The site on dynein axonemal light chain 1 poses a mixed chemical problem: acidic side chains sit among greasy ones, along a short strand and the loops around it. A binder has to cover the hydrophobic surface while leaving charges and backbone polar groups with partners or access to water.

Target sequence: MEAVGDTLEELWISYNFIEKLKGIHVMKKLKILYMSNNLVKDWAEFVKLADLPCLEDLVFVGNPLEEKHSAENNWIEEATKRVPKLKKLDGTPVIKEDEEEEN

Starting minibinder, 69 residues: GKVLPVQARFRDKKGRSITAIARVVYEDGDPEFYFDYLEFRGVTESMLAFLRKAYRELVALIRILKEMQ

Predicted complex (target, then binder):
């Protein structure tokens, strides 16, 4: 069995043609993933990023999924709910929020 | 055929690292790498072992990335 992902910590694969994230979980040391301008369009694929135990910094802007939810003004909220360990998303620190602001 | 722009950083437990910036050509067979930049940090007697490990991981990474597209 080939060893994979044992030393890989940072990966920049922006401007590719990625549609699916099957196999991403083998990158168990990955902390930084820049994959802007790919072709991911479904939450079912995005949630596979939660299987990355060390992932902290994600850039995803320019994927169809992000573009749709940015147009709905909920991209950050919906993405961080599904991958709660993120510390940074699309260049912005992720702030933990569990409470409604309005009363 | 697809050409995959890839940048990757590999780090071992001792803090040594390899940074690779590459173009990978993948059509009908195994990927071929065209390295634009390689950087090495740390020099020890085990550097060759780390290089071989990082190379195996890069090859496996490319196969995984191909299946993602």
């Amino acid at each position: 069995m080939e060893a994979v992902g044992d030393t890989l910590e940072e990966l920049w694969i922006s401007y590719n043609f990625i549609e699916k994230l099957k196999g991403i979980h083998v990158m168990k040391k990955l902390k930084i993933l820049y994959m802007s301008n790919n072709l991911v369009k479904d939450w079912a694929e995005f949630v596979k990023l939660a299987d990355l135990p060390c992932l902290e910094d994600l850039v995803f802007v320019g994927n169809p999924l992000e573009e749709k939810h940015s147009a709905e003004n909920n991209w950050i909220e919906e993405a961080t709910k599904r991958v709660p360990k993120l510390k940074k998303l699309d260049g912005t620190p992720v702030i933990k929020e569990d409470e409604e602001e309005e009363n | 055929g697809k050409v995959l722009p890839v940048q990757a950083r590999f780090r071992d437990k001792k803090g040594r690292s390899i940074t690779a910036i590459a173009r990978v050509v993948y059509e009908d067979g195994d990927p071929e790498f065209y390295f634009d930049y390689l950087e090495f940090r740390g020099v020890t007697e085990s550097m060759l072992a780390f290089l071989r490990k990082a190379y195996r991981e890069l090859v496996a990474l490319i196969r995984i990335l191909k299946e993602m597209q």

The structures and binding outcomes here are all predictions, with no experimental measurements behind them. Each step mutated the parent, meaning the best binder so far, and was compared with it.

## Step 1: Leu4→Val/Leu61→Gln

With Leu4→Val/Leu61→Gln, the modelled complex seemed more loosely bound. In the parent, strand residue Leu4 only grazed target Asn16, while helix residue Leu61 nestled against target Leu8, Leu11 and Met27. The variant could not be placed reliably. A polar amide in that greasy patch was the likelier culprit, though neither mutation was tested alone.

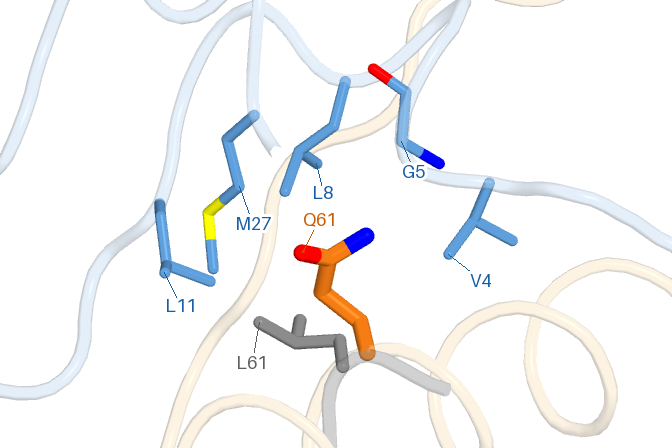
Leu61→Gln near target Leu8, Leu11 and Met27, with the old side chain gray, the new one orange and target residues blue. Each close-up shows one of several predicted models, with close polar atoms joined by dashes; the description keeps to bonds found in a majority of the models.

## Step 2: Met68→Ser/Gln69→Ser

Owing to Met68→Ser/Gln69→Ser, the complex was predicted to weaken. At the end of the binder's helix, Met68 had lain against target Ile18, Lys20, Leu21 and Ile24, and Gln69 against target Phe17 and Ile18. No dependable pose emerged, but serines were probably too small to cover this surface.

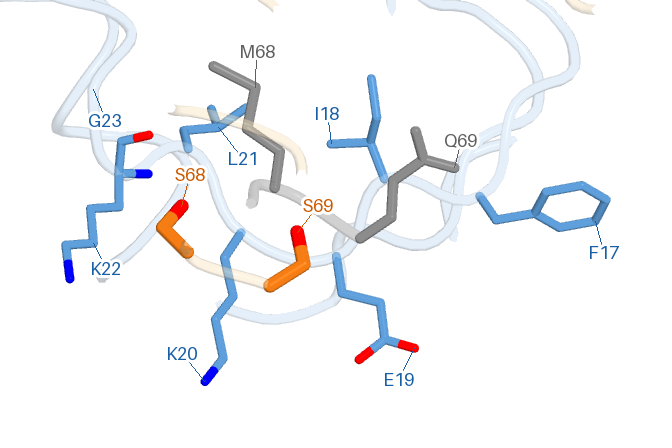
Met68→Ser/Gln69→Ser laid onto the parent's pose, beside target Phe17 through Gly23.

## Step 3: Phe10→Ser/Met68→Glu

Engagement of the target by the Phe10→Ser/Met68→Glu variant waned in the calculations, and its placement was uncertain. The binder's strand lost the ring that had covered target Thr7 and Leu8, while position 68 acquired a charge where it had faced hydrophobic side chains. Either could have hurt.

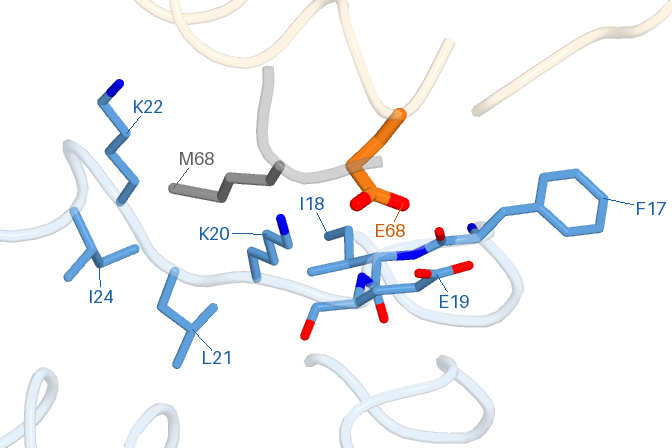
Met68→Glu laid onto the parent's pose, near target Ile18, Lys20, Leu21 and Ile24.

## Step 4: Met68→Ile

For predicted binding to the target, Met68→Ile was detrimental. Isoleucine is hydrophobic too, so greasiness alone was apparently insufficient. Methionine's flexible, unbranched chain may have fitted better between target Ile18 and Leu21, although the variant gave no trustworthy pose to check.

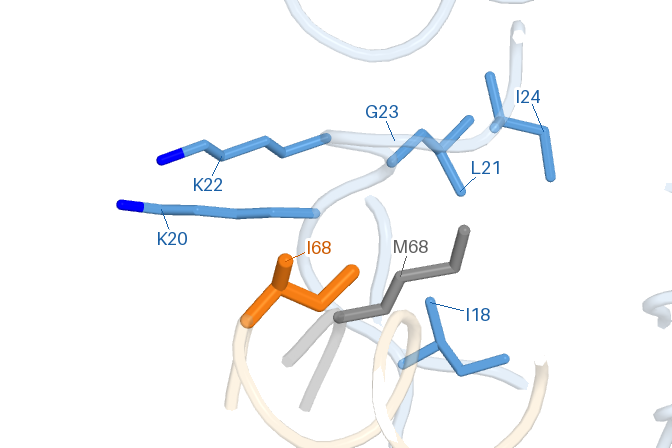
Met68→Ile among target Ile18, Lys20, Leu21 and Ile24.

## Step 5: Gln69→Ser

Our calculations indicated that Gln69→Ser was about neutral toward complex formation. The binder's last residue still touched target Phe17, but lost its hydrogen bond to that backbone and its contact with target Ile18. Binder Lys2 also came to meet target Phe17. This tolerance pointed to Met68 as the main loss in step 2. The starting design remained the parent.

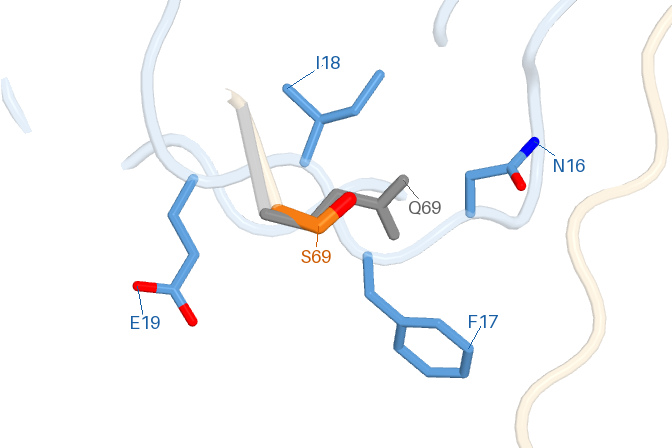
Gln69→Ser beside target Phe17 and Ile18.

## Step 6: Pro5→Asn

Set against the parent, the Pro5→Asn variant showed far superior predicted binding and became the new parent. This strand position kept its backbone hydrogen bond to target Asn16 but stopped packing against it, while binder Ile64 gained contact with target Val4. Such modest changes did not explain so large a gain.

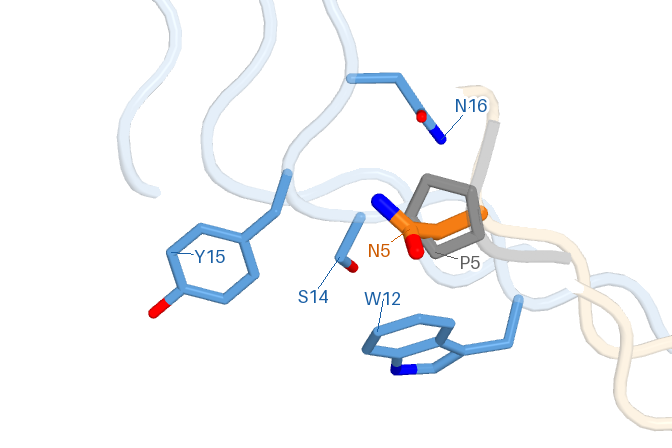
Pro5→Asn near target Trp12, Tyr15 and Asn16.

## Step 7: Leu65→Pro

With Leu65→Pro, the computed complex seemed more loosely bound. Leucine had rested on target Ile13; proline met target Phe17 and Glu19 in a shifted pose. Binder Lys53 also lost its salt bridge to target Asp6. Proline lacks the amide hydrogen that helices rely on, so it may have distorted this one.

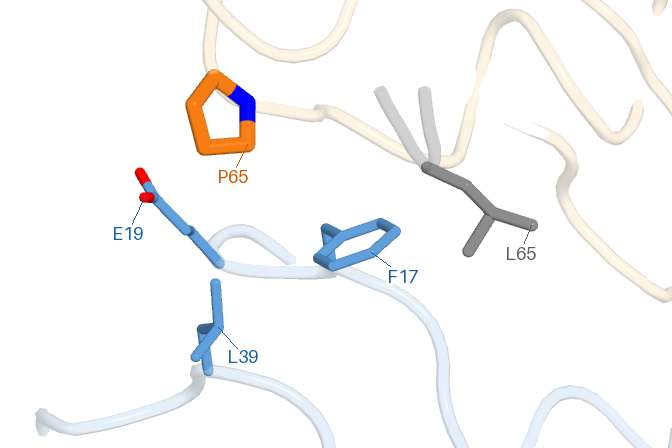
Leu65→Pro near target Phe17, Glu19 and Leu39, with the parent laid onto the new pose.

## Step 8: Arg9→His/Phe10→Ser

Owing to Arg9→His/Phe10→Ser, the modelled complex weakened greatly and had no reliable arrangement. Binder Arg9 had paired its backbone with target Glu9 and Glu10, laying its side chain against the latter. Losing positive charge beside these acids, along with the ring over target Thr7 and Leu8, plausibly undermined the strand pairing.

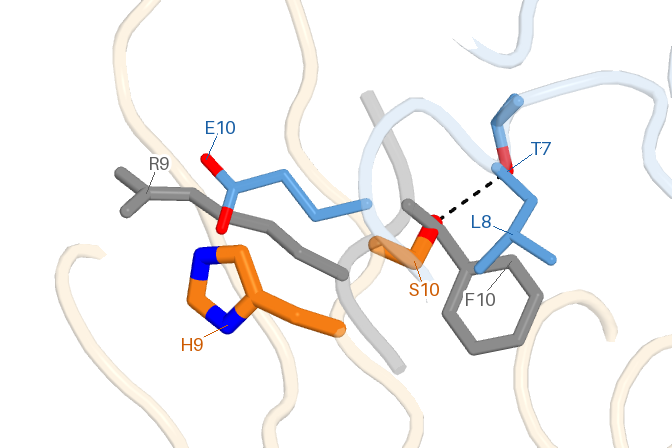
Arg9→His/Phe10→Ser opposite target Thr7, Leu8 and Glu10.

## Step 9: Met68→Phe

Engagement of the target by the Met68→Phe variant was predicted to wane. The ring touched target Lys20, Leu21 and Lys22, but gave up methionine's contacts with target Ile18 and Ile24 and the backbone hydrogen bonds to target Glu19 and Lys20. A rigid ring apparently could not settle into the loop in the same way.

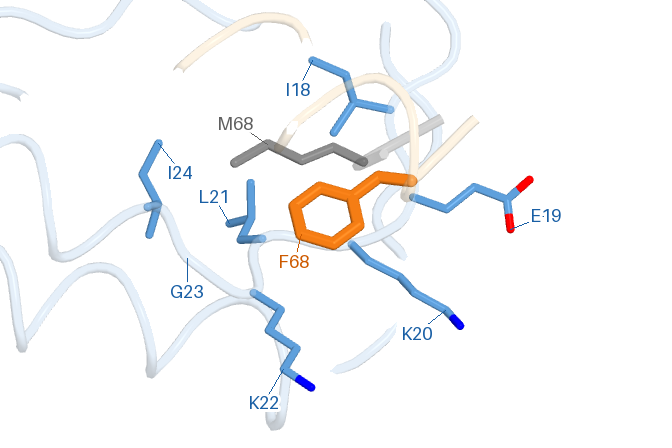
Met68→Phe alongside target Ile18 through Ile24.

## Step 10: Leu65→Glu

For computed binding, Leu65→Glu was severely detrimental, leaving no credible pose. The parent's leucine had covered target Ile13. Burying a carboxylate there would probably strip away its water without supplying a polar partner.

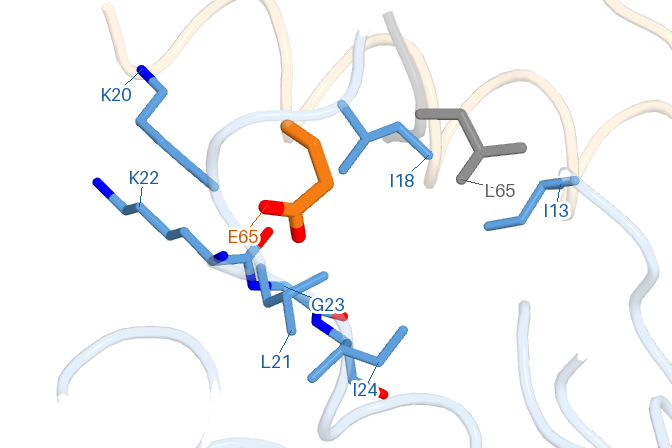
Leu65→Glu laid onto the parent's pose, near target Ile13, Ile18 and Leu21.

## Step 11: Asn5→Leu

Our calculations indicated that Asn5→Leu strongly disfavored complex formation. The backbone hydrogen bond to target Asn16 survived the swap from amide to hydrocarbon, so the contacts offered no explanation.

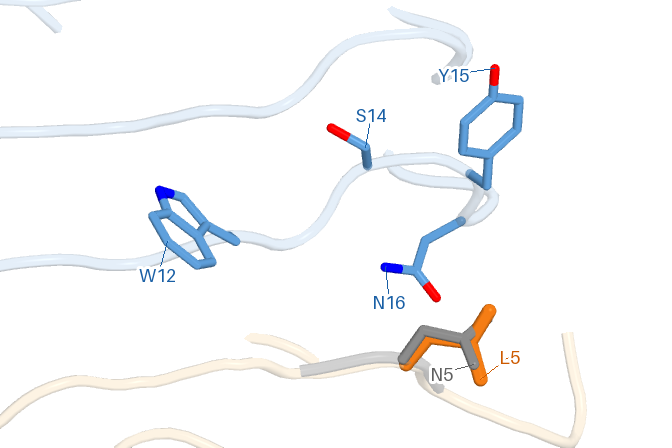
Asn5→Leu near target Trp12, Tyr15 and Asn16.

## Step 12: Glu45→Pro/Lys66→Met

Compared with the parent, the Glu45→Pro/Lys66→Met variant had superior predicted binding, and both mutations were carried forward. Neither loop position 45 nor helix position 66 consistently touched the target, before or after. Elsewhere, binder Arg9 gained contact with target Trp12, and binder Arg11 a salt bridge to target Glu10. The benefit was presumably indirect and could not be assigned to either mutation.

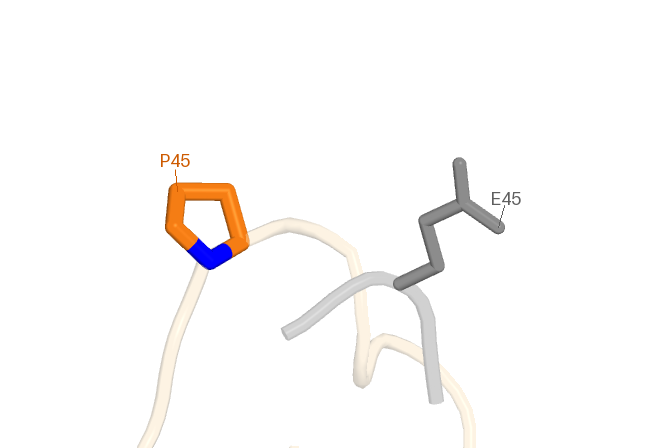
Glu45→Pro with the parent laid onto the new pose and no target residue close enough to draw.

## Step 13: Phe10→Trp/Glu57→Val

With Phe10→Trp/Glu57→Val, the modelled complex seemed far more loosely bound. Tryptophan still covered target Thr7 and Leu8. On the binder's helix, however, Glu57 had hydrogen-bonded to the backbone of target Asp6, Thr7 and Leu8, whereas valine merely touched target Val4. Salt bridges to target Asp6 and Glu10 also vanished. Losing the carboxylate seemed the likelier cause, though the larger ring may have contributed.

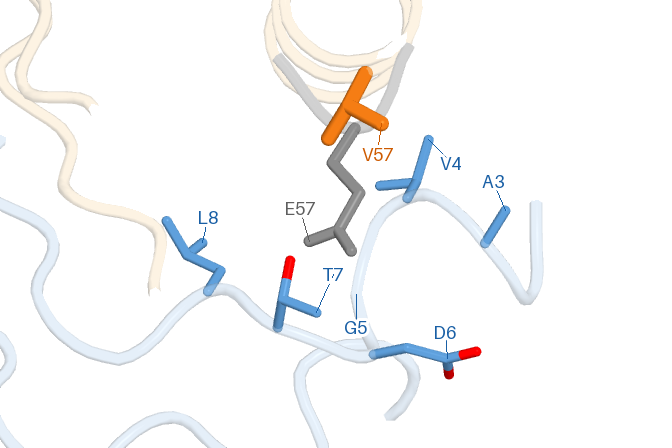
Glu57→Val beside target Ala3 through Leu8.

## Step 14: Asp28→Pro

Owing to Asp28→Pro, the complex was predicted to strengthen greatly, and this variant became the parent. Neither residue at this loop position made lasting target contact. On the binder's helix, Lys53 regained packing against target Asp6 and Arg56 met target Glu2, while some other contacts lapsed. Proline may have stiffened the loop in a useful shape, but the contacts left the cause open.

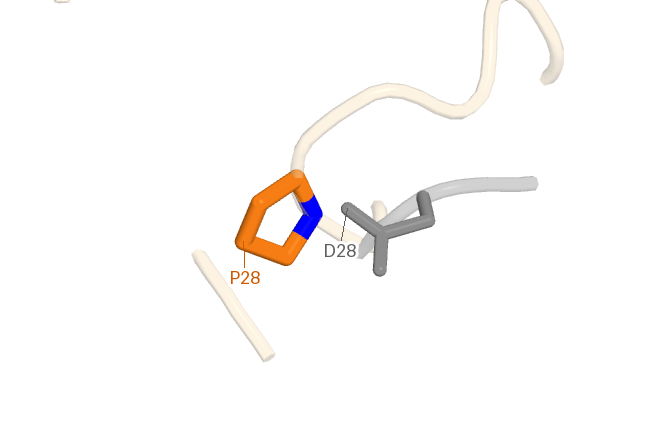
Asp28→Pro, with no target residue near enough to show.

## Step 15: Gln7→Arg/Ala60→Glu

Predicted engagement of the target by the Gln7→Arg/Ala60→Glu variant persisted essentially unchanged, so the parent stayed. Strand position 7 kept its backbone pairing and packing with target Trp12, and helix position 60 still touched target Val4. Both new side chains have nonpolar stems, which may have preserved the packing despite their charges.

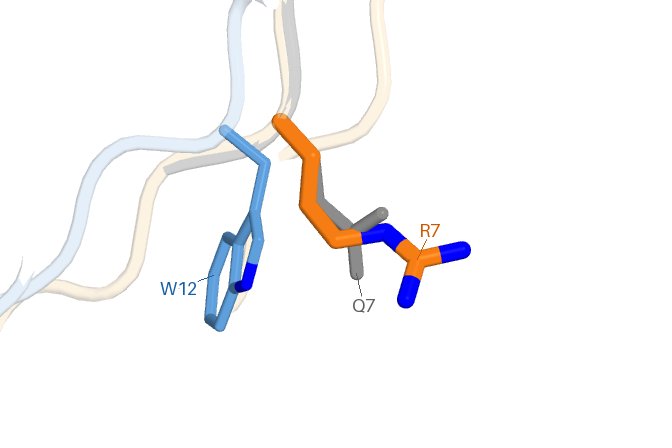
Gln7→Arg beside target Trp12.

## Step 16: Phe10→Tyr

For expected binding, Phe10→Tyr was about neutral and was not kept. The ring still lay over target Thr7 and Leu8, although binder Glu57 lost its hydrogen bond to the backbone of target Leu8. There appeared to be room for a hydroxyl, but no net reward.

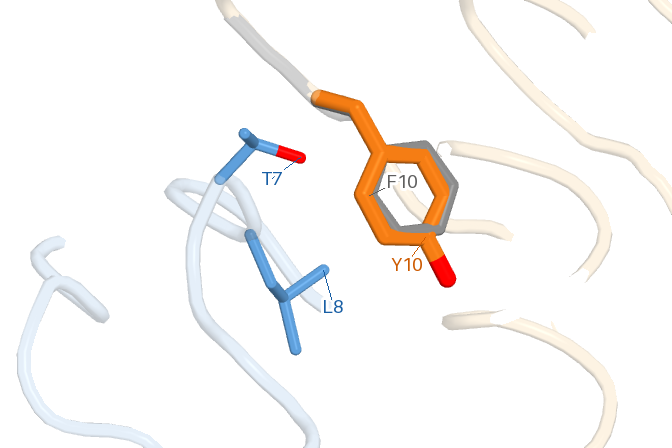
Phe10→Tyr beside target Thr7 and Leu8.

## Step 17: Ala8→Gly/Ala60→Leu

Our calculations indicated that Ala8→Gly/Ala60→Leu was roughly neutral toward complex formation, leaving the parent in place. Binder position 8 only brushed the target with either residue, and Leu60 met target Val4 as alanine had. Binder Arg56 lost its salt bridge to target Glu2, suggesting that this pairing was dispensable.

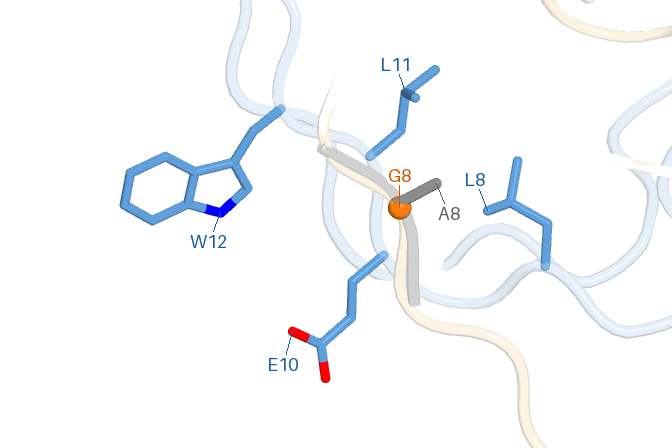
Ala8→Gly near target Leu8, Glu10, Leu11 and Trp12.

## Step 18: Asn5→Trp/Gln7→Ile

Set against the parent, the Asn5→Trp/Gln7→Ile variant was practically indistinguishable in predicted binding and was not adopted. The backbone hydrogen bonds to target Asn16 and Trp12 persisted, as did packing on the latter. Tolerance of tryptophan, at least alongside Ile7, argued against a simple rule that binder position 5 must be small or polar.

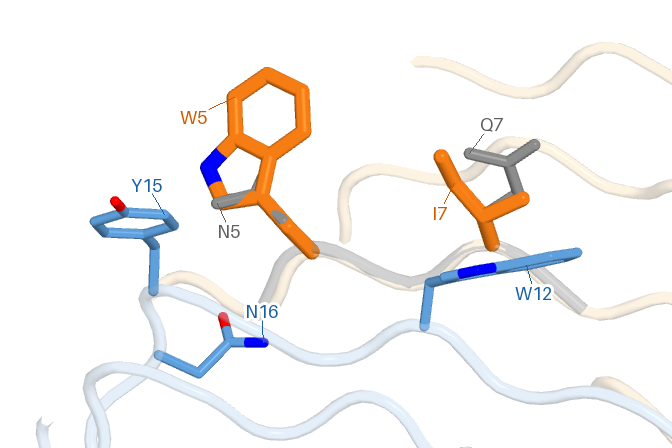
Asn5→Trp/Gln7→Ile near target Trp12, Tyr15 and Asn16.

## What this target wants

The best design was the step 14 variant, carrying Pro5→Asn/Asp28→Pro/Glu45→Pro/Lys66→Met. It was predicted to bind far better than the start, with a confidently modelled interface.

Final sequence: GKVLNVQARFRDKKGRSITAIARVVYEPGDPEFYFDYLEFRGVTPSMLAFLRKAYRELVALIRILMEMQ

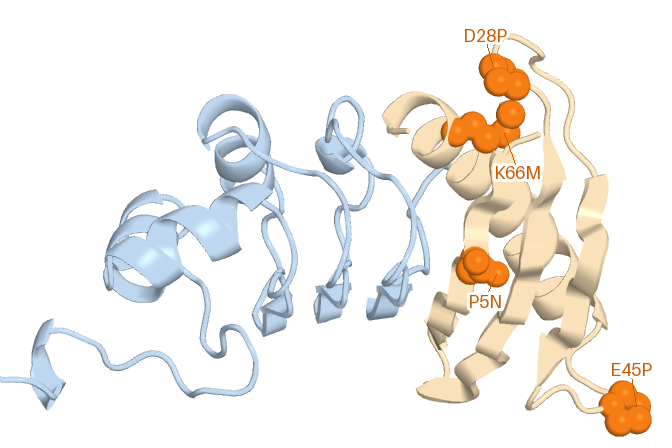
The whole final complex, with the target pale blue, the binder pale orange and side chains that differ from the start as orange spheres.

The predictions favored a binder strand that paired its backbone with the target through positions 7, 9 and 11. Arg9 and Arg11 complemented target Glu10 and Glu9, and position 10 accepted phenylalanine or tyrosine. Asparagine at position 5 did far better than proline or leucine, for unclear reasons.

Along the helix, they favored Glu57 for hydrogen bonding to the target's loop backbone, Leu61 and Leu65 over the hydrophobic patch, and flexible Met68 rather than isoleucine or phenylalanine. The evidence for binder positions 9, 57 and 61 came only from paired mutations, and that for 11 from contacts alone. Positions 7, 8, 60 and 69 tolerated the changes tried.

Away from the interface, the predictions favored proline at loop position 28, and Pro45 together with Met66. They argued against proline at helix position 65, polar or charged replacements for the helix's hydrophobic anchors, and combinations that removed the ring at position 10 or the carboxylate at position 57.